# Designing a minibinder for an ACT domain-containing protein

The target is an ACT domain-containing protein from Eubacteriales.

Target sequence: MFVKQLSVFVENKQGALSDVVALLSENGINMRAISIADTQDFGVLRMIVQDCEKAKAVLKAEKVIVAVNEVVAVELADKPGALSEVLKVLSGGGVNVEYMYAFVNPVKQSSACVVLRATDNEKAAGLLKERNIPLISQEELDAI

Starting binder: GLKEVKEFLKELKKKGIKLKNVFMDIDLKKGTIIAFLIYKEKGKIKIETFKFPIDFFNDVLSLIDEFRRS

Predicted starting complex, target first:
């Protein structure tokens, strides 16, 4: 019940994000979500893309270091407080969230999707399902 | 914050520029969001960033929705 995330390792310099966005766009790869984490030595771009295998191949051809991780994707209800509900469910169940990011649905009005990595992704997914919070499959993300 | 996002979206609308993507980094410890508004201008990908409290999440969604509807 998880989706694939690319972790793309880049030098901490101006334009690194724009360069990756442009490269993927030029190769016809739609990005769904992105998150940026900096370290002292390098930056990590966390990405959800429409075609994970193609994006990985394109990045590797440019000699960019890339890894694949599993994450939980959640569709937020079209109402105020939807994000707070997700956070309360996870917090109340004792789930440690390592990171979280979101993207605005480019088609559906007032809609956003949340992507998160938990120390225990299975527990996170289980808690969200118990509260009838819809998880997004890889197939659904690819179709957006 | 929100005022800066609203002013930026008005500028894009005047130029007839549509948003390509809106991404948000959510820092749960600090309670903040960094939004990345991605657009294309004169054939180039451009990214504008804004920071605000996590409580403004739905307000940002509303601004984006308003921009896309008009």
């Amino acid at each position: 019940m998880f989706v694939k995330q690319l972790s793309v390792f880049v030098e901490n310099k101006q334009g690194a994000l724009s360069d990756v966005v442009a490269l993927l766009s030029e190769n016809g790869i739609n990005m769904r979500a992105i998150s940026i984490a900096d370290t002292q030595d390098f930056g990590v771009l966390r990405m959800i893309v429409q075609d994970c295998e193609k994006a990985k191949a394109v990045l590797k051809a440019e000699k960019v270091i890339v890894a694949v991780n599993e994450v939980v994707a959640v569709e937020l209800a079209d109402k105020p407080g939807a994000l707070s509900e997700v956070l309360k469910v996870l917090s109340g169940g004792g789930v440690n969230v390592e990171y979280m990011y979101a993207f605005v649905n480019p088609v559906k009005q007032s809609s956003a999707c949340v992507v998160l990595r938990a120390t225990d992704n299975e527990k996170a997914a289980g808690l969200l399902k118990e509260r009838n919070i819809p998880l997004i499959s890889q197939e659904e993300l690819d179709a957006i | 914050g929100l005022k800066e996002v609203k002013e930026f979206l008005k500028e894009l609308k005047k130029k007839g520029i549509k948003l390509k993507n809106v991404f948000m980094d959510i820092d749960l410890k600090k309670g903040t969001i960094i939004a990345f508004l991605i657009y294309k201008e004169k054939g180039k990908i451009k990214i504008e960033t804004f920071k605000f409290p996590i409580d403004f999440f739905n307000d940002v969604l509303s601004l984006i929705d308003e921009f896309r509807r008009s």

Every structure and outcome here is a computed prediction, not a laboratory measurement.

## The binder's first strand and second helix

Binder Phe23 rests on target Arg32, Ala33, Ile34 and Phe103, and binder Phe57 on target Leu76, Leu83, Ala102 and Ala112. Is a design with F23V and F57D predicted to bind more poorly than its parent, the best design so far?

Yes, and it yields no reliable bound structure. A charge among greasy side chains is a plausible cause, though either mutation could contribute.

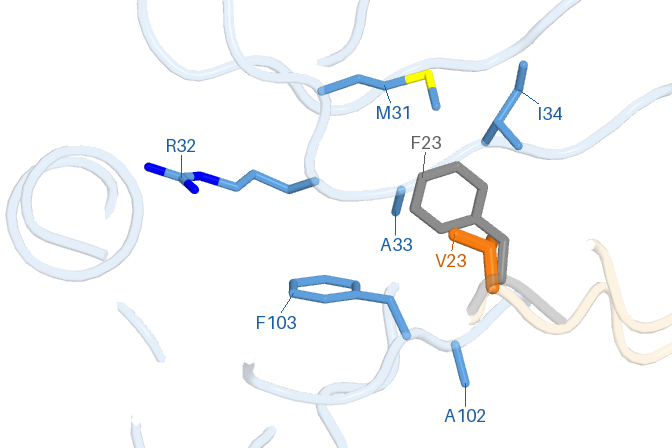
F23V near target Arg32, Ala33, Ile34 and Phe103, with the old side chain gray, the new one orange and target residues blue. These views use one predicted model apiece and draw its polar contacts as dashes; the text counts only contacts that most of the models share.

Binder Ile26 touches target Leu83 and Met100, pairing backbones with the latter. Binder Arg68 hydrogen-bonds to target Asn105's backbone and touches Pro106. Are I26L and R68A likely to strengthen binding?

No, they are probably neutral, so the parent stays. Leu26 reproduces isoleucine's contacts, while Ala68 meets only target Gln109, suggesting that arginine's bond is dispensable.

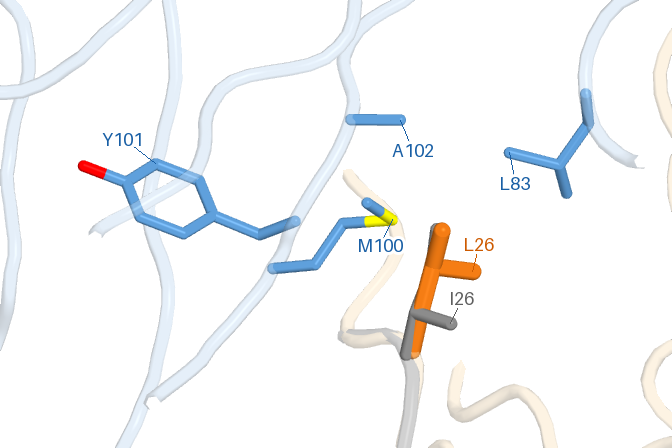
I26L beside target Leu83 and Met100.

Binder Val22 lies against target Val104, their backbones hydrogen-bonded, and binder Asp65 grazes target Gln109 and Ser110. Would V22A with D65A damage the interface?

No, binding likely holds, though neither mutation is kept. Both alanines make only glancing contact, and the Val104 backbone bond disappears. New packing between binder Ile38 and target Val21 may compensate.

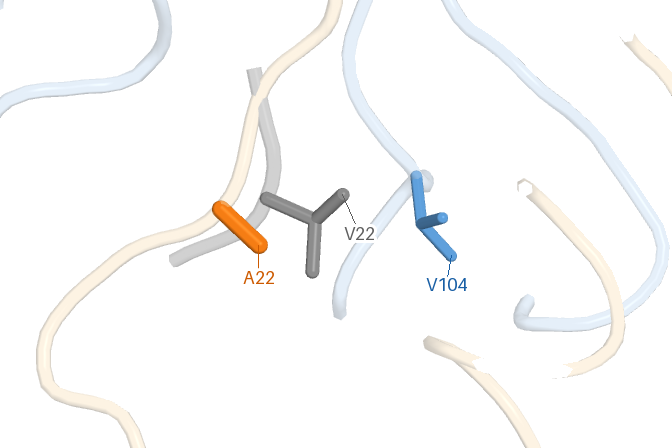
V22A beside target Val104.

Binder Phe23 still covers target Arg32 to Ile34 and Phe103, with Asp65 skimming target Gln109 and Ser110. True or false: F23I with D65S would cost some binding.

False; predicted binding improves, and this design becomes the parent. Ile23 keeps target Ala33 and Ile34, Ser65 hydrogen-bonds to target Ser110, and binder Phe36 reaches target Leu17. Isoleucine suits a strand and serine suits a polar loop, so either could help.

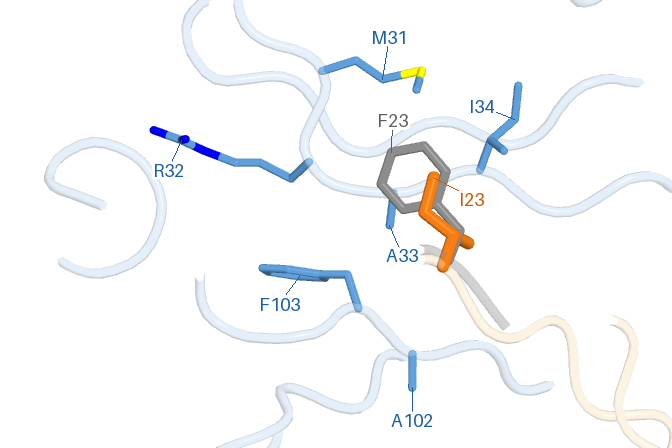
F23I near target Ala33, Ile34 and Phe103.

## Along the paired strands

Binder Asp25 hydrogen-bonds to target Ser35 and the backbone of Ile36. Is the D25V design expected to be a poorer binder?

Yes, far poorer. Val25 still touches Ser35, but its hydrocarbon side chain can make neither bond, which probably explains the loss.

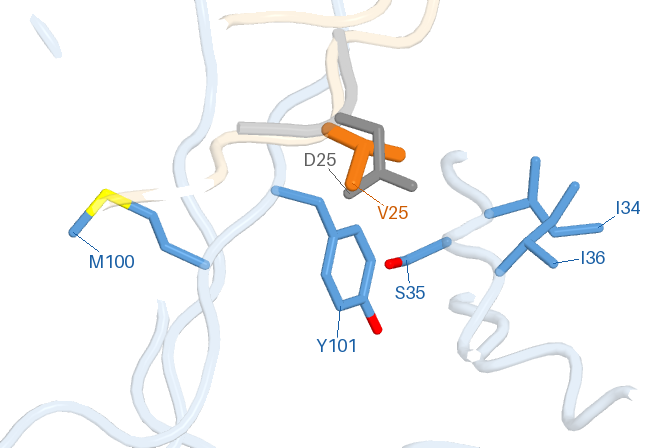
D25V beside target Ser35 and Ile36.

Binder Val22 packs against target Val104 and pairs with its backbone. Is V22A alone likely to strengthen binding in the present parent?

Yes, likely, and it is carried forward. This time Ala22 keeps both interactions, while binder Arg68 and Arg69 gain hydrogen bonds to target Val104's backbone and Ser110, respectively. A smaller residue may let the helix settle, but the earlier neutral result suggests that context matters.

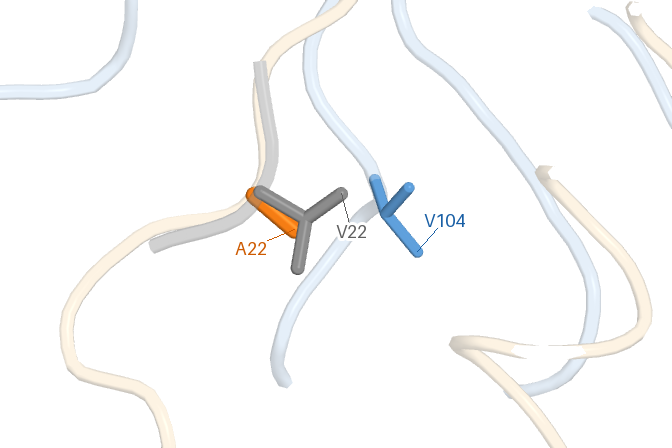
V22A against target Val104.

Binder Ile23 contacts target Ala33 and Ile34, and binder Phe36 contacts target Leu17 and Ile36. Can you tell whether I23K with F36V harms the interface?

It does; predicted binding suffers badly. Lys23 touches target Ile34 and Phe103, Val36 loses Leu17, and binder Ala22 parts from target Val104. Both the added charge and the lost ring could disrupt this nonpolar surface.

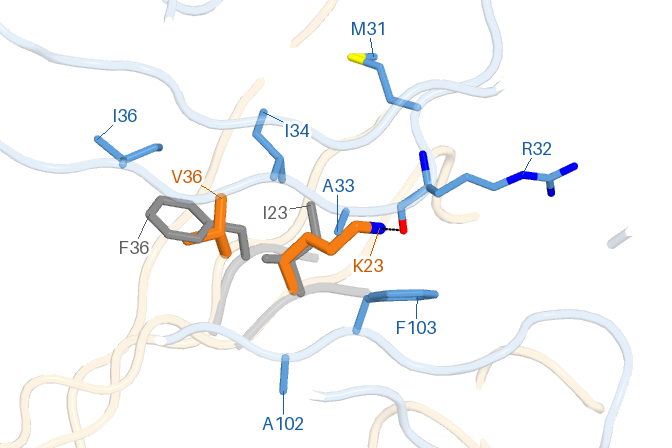
I23K and F36V near target Ala33, Ile34, Ile36 and Phe103.

Binder Asp25 bonds to target Ser35 and Ile36, while binder Thr49 has no lasting target contact. True or false: D25T with T49R would sacrifice binding.

True, the predicted loss is large. Thr25 keeps the Ser35 bond, and Arg49 only brushes Ile36. Arginine may share the blame, but threonine, like valine, misses Ile36's backbone, hinting that this bond matters.

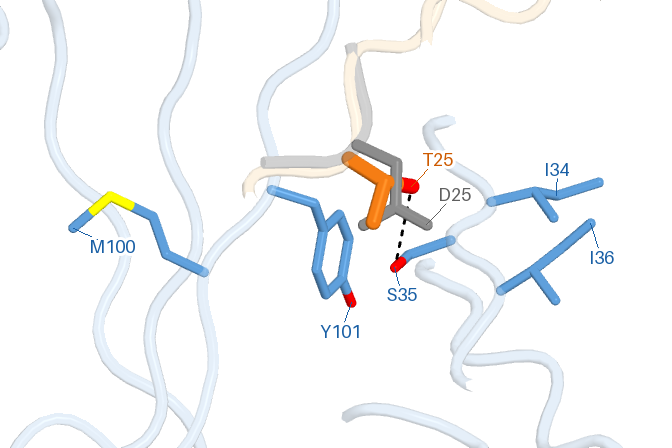
D25T near target Ser35 and Ile36.

Binder Leu28, in a loop, nestles against target Leu87 and Val97. Is the L28K design predicted to bind more weakly?

Yes, much more weakly. Lys28 retains only Leu87, and several distant contacts vanish. This hydrophobic patch probably cannot accommodate a charge.

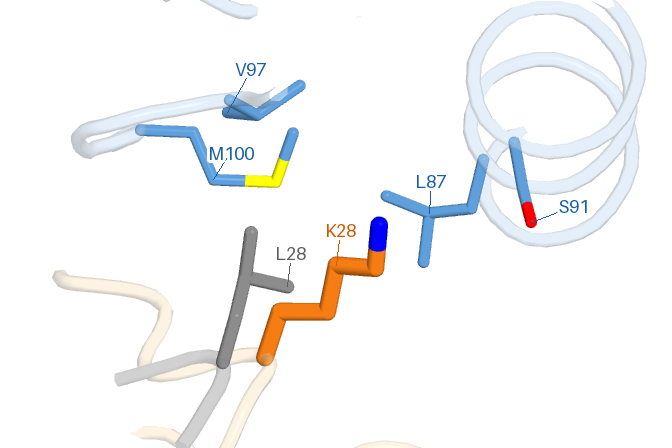
L28K among target Leu87, Val97 and Met100.

Binder Ile26 packs against target Met100 and pairs with its backbone. Is I26Y likely to strengthen binding?

No, it probably weakens it severely, and no dependable complex emerges. Since leucine is tolerated, tyrosine's rigid, hydroxyl-bearing ring may be too bulky or polar here.

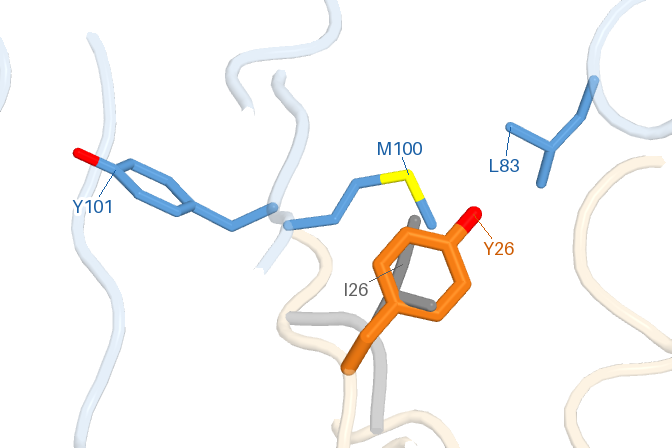
I26Y near target Leu83, Met100 and Tyr101.

## Around target Met100, Val104 and Asp78

Binder Ile64, on the second helix, leans on target Val104. Would I64V damage the interface?

No, it likely benefits binding, and this design becomes the parent. Val64 keeps that contact, while binder Leu28 regains target Met100 and binder Phe57 regains target Ala112. Trimming one carbon may allow a closer fit.

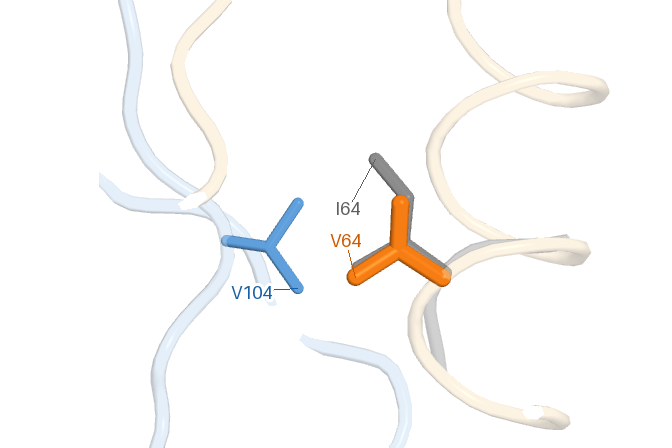
I64V beside target Val104.

Binder Ile26 touches target Met100 and Tyr101, and binder Arg69 touches target Gln109 and bonds to Ser110. True or false: I26M with R69Y would cost some binding.

False; predicted binding is retained, and the parent stays. Met26 preserves the backbone pairing and adds target Leu83, while Tyr69 bonds to the backbones of target Pro106 and Val107. Flexible methionine seems to fit where tyrosine does not.

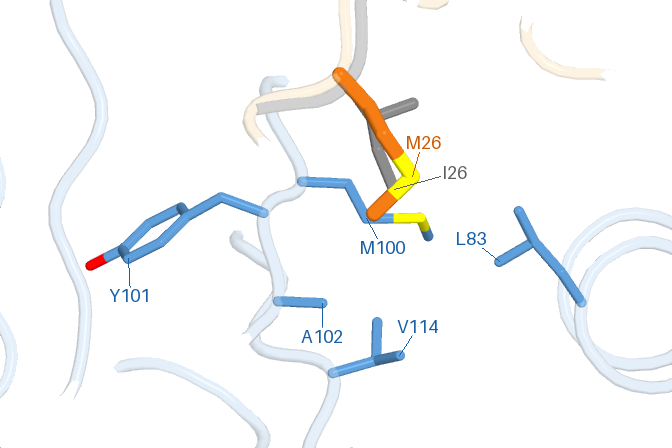
I26M among target Leu83, Met100 and Tyr101.

Binder Val60 has no consistent target contact, and binder Ser62 hydrogen-bonds to target Asp78. Is a design with V60F and S62R expected to bind more poorly?

No, it is predicted to bind better, and both mutations are kept. Phe60 reaches target Val104, and Arg62 forms a salt bridge with Asp78. Extra hydrophobic cover, complementary charge or both could be responsible.

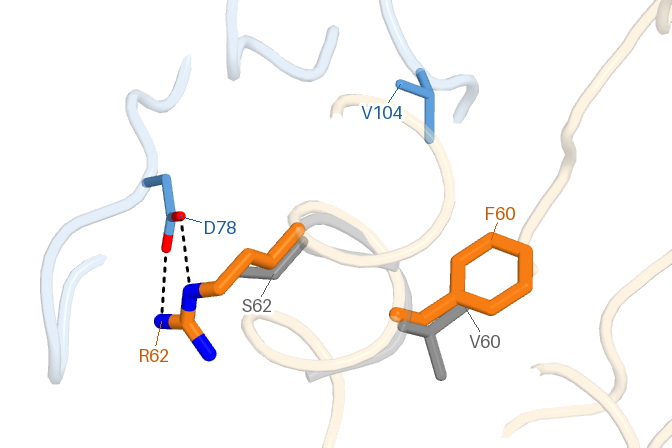
S62R and V60F with target Asp78 and Val104.

Binder Pro53 makes no persistent target contact, while binder Leu61 touches target Asp78, Val104 and Ser110 to Ala112. Are P53A and L61I likely to strengthen binding?

No, they are probably neutral and are not adopted. Ala53 stays clear of the target, and Ile61 keeps every partner except Asp78, as suits so similar a side chain.

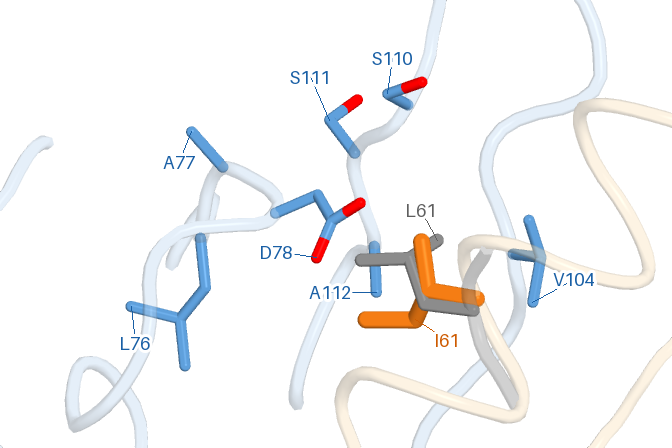
L61I near target Asp78, Val104 and Ala112.

## Near target Met31 and Ala112

Binder Asn21 hydrogen-bonds to target Met31's backbone, and binder Phe57 sits among target Leu76, Leu83, Ala112 and Val114. Would N21S with F57E hurt the interface?

Yes, binding likely suffers. Ser21 keeps the bond, whereas Glu57 retains only Leu83. As with aspartate, an acid in this hydrophobic pocket is the likelier culprit, though neither is tested alone.

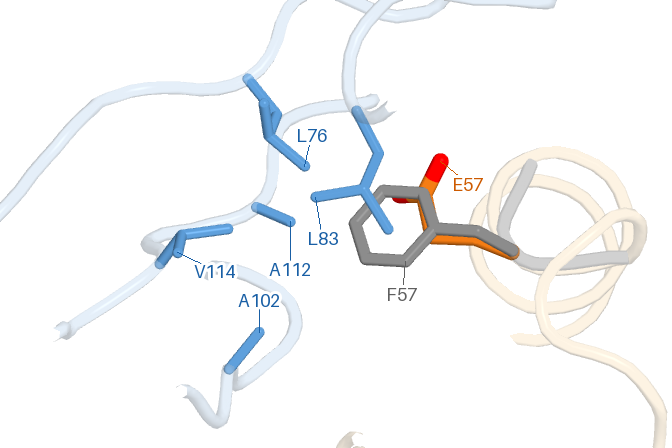
F57E among target Leu76, Leu83, Ala112 and Val114.

Binder Asn21 remains bonded to target Met31's backbone. True or false: N21M would cost some binding.

True, and the predicted drop is steep. Met21 touches Met31 without bonding to it, suggesting that a larger, nonpolar residue is a poor substitute.

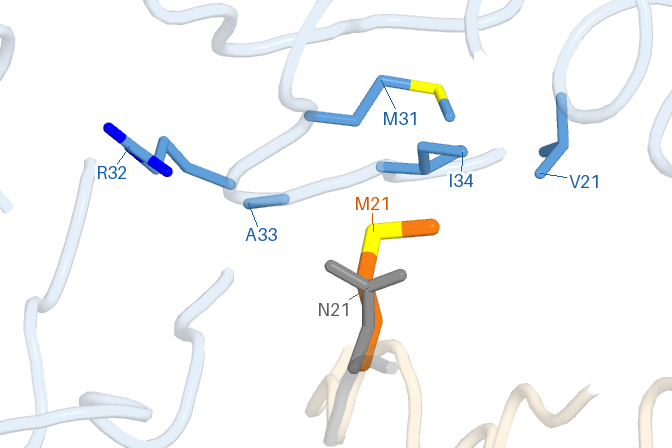
N21M beside target Met31 and Arg32.

Binder Lys20 skims target Ser25, next to Asn21 and its bond to target Met31. Is a design with K20L and N21W predicted to be a poorer binder?

Yes, by a wide margin. Leu20 makes no stable contact, yet Trp21 bonds to Met31's backbone and touches target Arg32 and Pro106. These contacts do not explain the loss, though bulk at position 21 is common to this design and N21M.

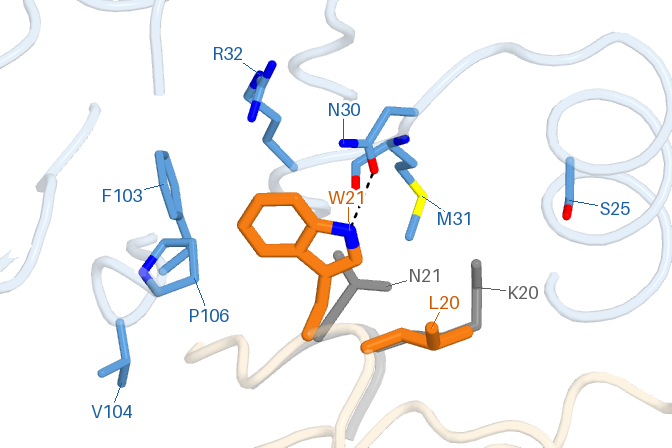
N21W and K20L near target Ser25, Met31, Arg32 and Pro106.

Binder Leu61 spans target Asp78, Val104 and Ser110 to Ala112. Is L61A likely to strengthen binding?

No, it is probably neutral, so the parent stays. Ala61 touches only Val104, while binder Phe57 regains target Ala102. Leucine's wider packing apparently adds little.

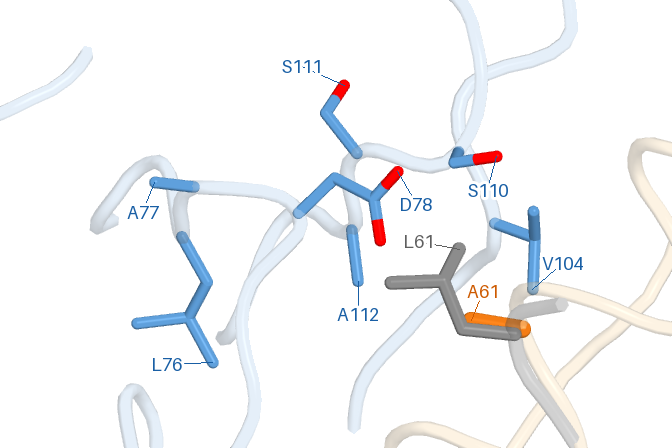
L61A near target Asp78, Val104 and Ala112.

Binder Phe60 and Leu61 both rest on target Val104, with Leu61 also reaching Asp78 and Ser110 to Ala112. Would F60Y with L61R damage the interface?

Yes, predicted binding declines. Both still touch Val104, and Arg61 bonds to the backbones of target Leu76, Ala77 and Ser110. However, binder Phe57 loses target Val114 and binder Asn58 loses its bond to Asp78. Arginine may crowd its neighbors, although tyrosine's hydroxyl could also contribute.

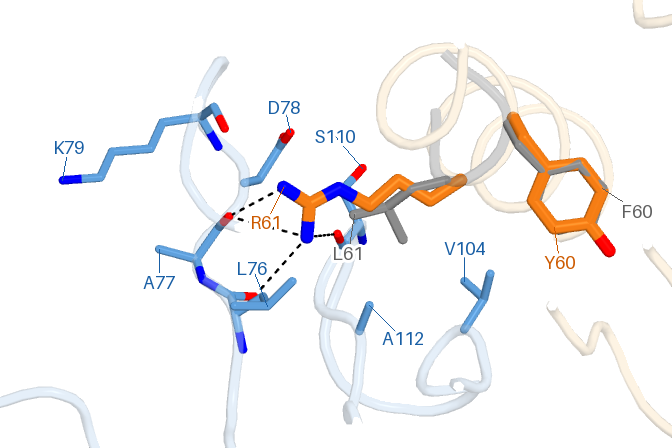
L61R and F60Y near target Leu76, Ala77, Val104 and Ser110.

## What this target wants

The best design carries V22A, F23I, V60F, S62R, I64V and D65S. It has a confidently modelled interface and is predicted to bind far better than the starting binder.

Final binder: GLKEVKEFLKELKKKGIKLKNAIMDIDLKKGTIIAFLIYKEKGKIKIETFKFPIDFFNDFLRLVSEFRRS

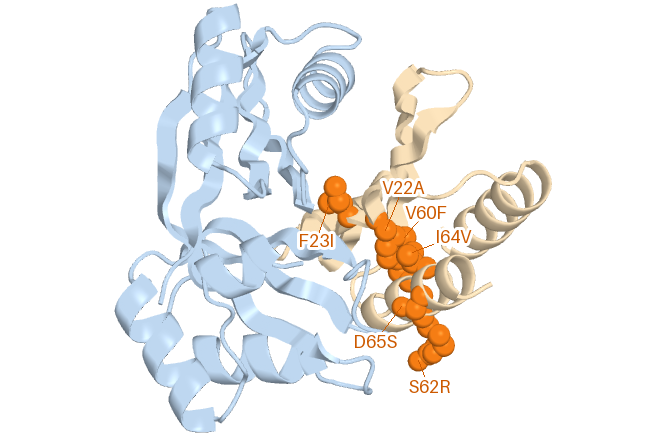
The final complex, with the target pale blue, the binder pale orange and side chains that differ from the start as orange spheres.

The predictions favor a binder strand whose positions 22, 24 and 26 pair backbones with target Val104, Ala102 and Met100. Along it, they favor a small polar residue at 21, alanine at 22, hydrophobic isoleucine at 23, aspartate at 25 for target Ser35 and Ile36, and isoleucine, leucine or methionine at 26. Binder Leu28 and Phe57 appear to anchor hydrophobic patches around target Leu87 and Leu83.

On the helix, the models prefer valine to isoleucine at 64. Phe60 against target Val104, Arg62 opposite target Asp78, and Ser65 also belong to improved designs, though none is tested alone. Binder positions 68 and 69 seem permissive, and 61 accepts smaller nonpolar residues.

The predictions disfavor lysine at 28, tyrosine at 26, bulk at 21 and replacing Asp25. Evidence from paired mutations also cautions against charges at 23, 57 and 61 and against shrinking Phe36.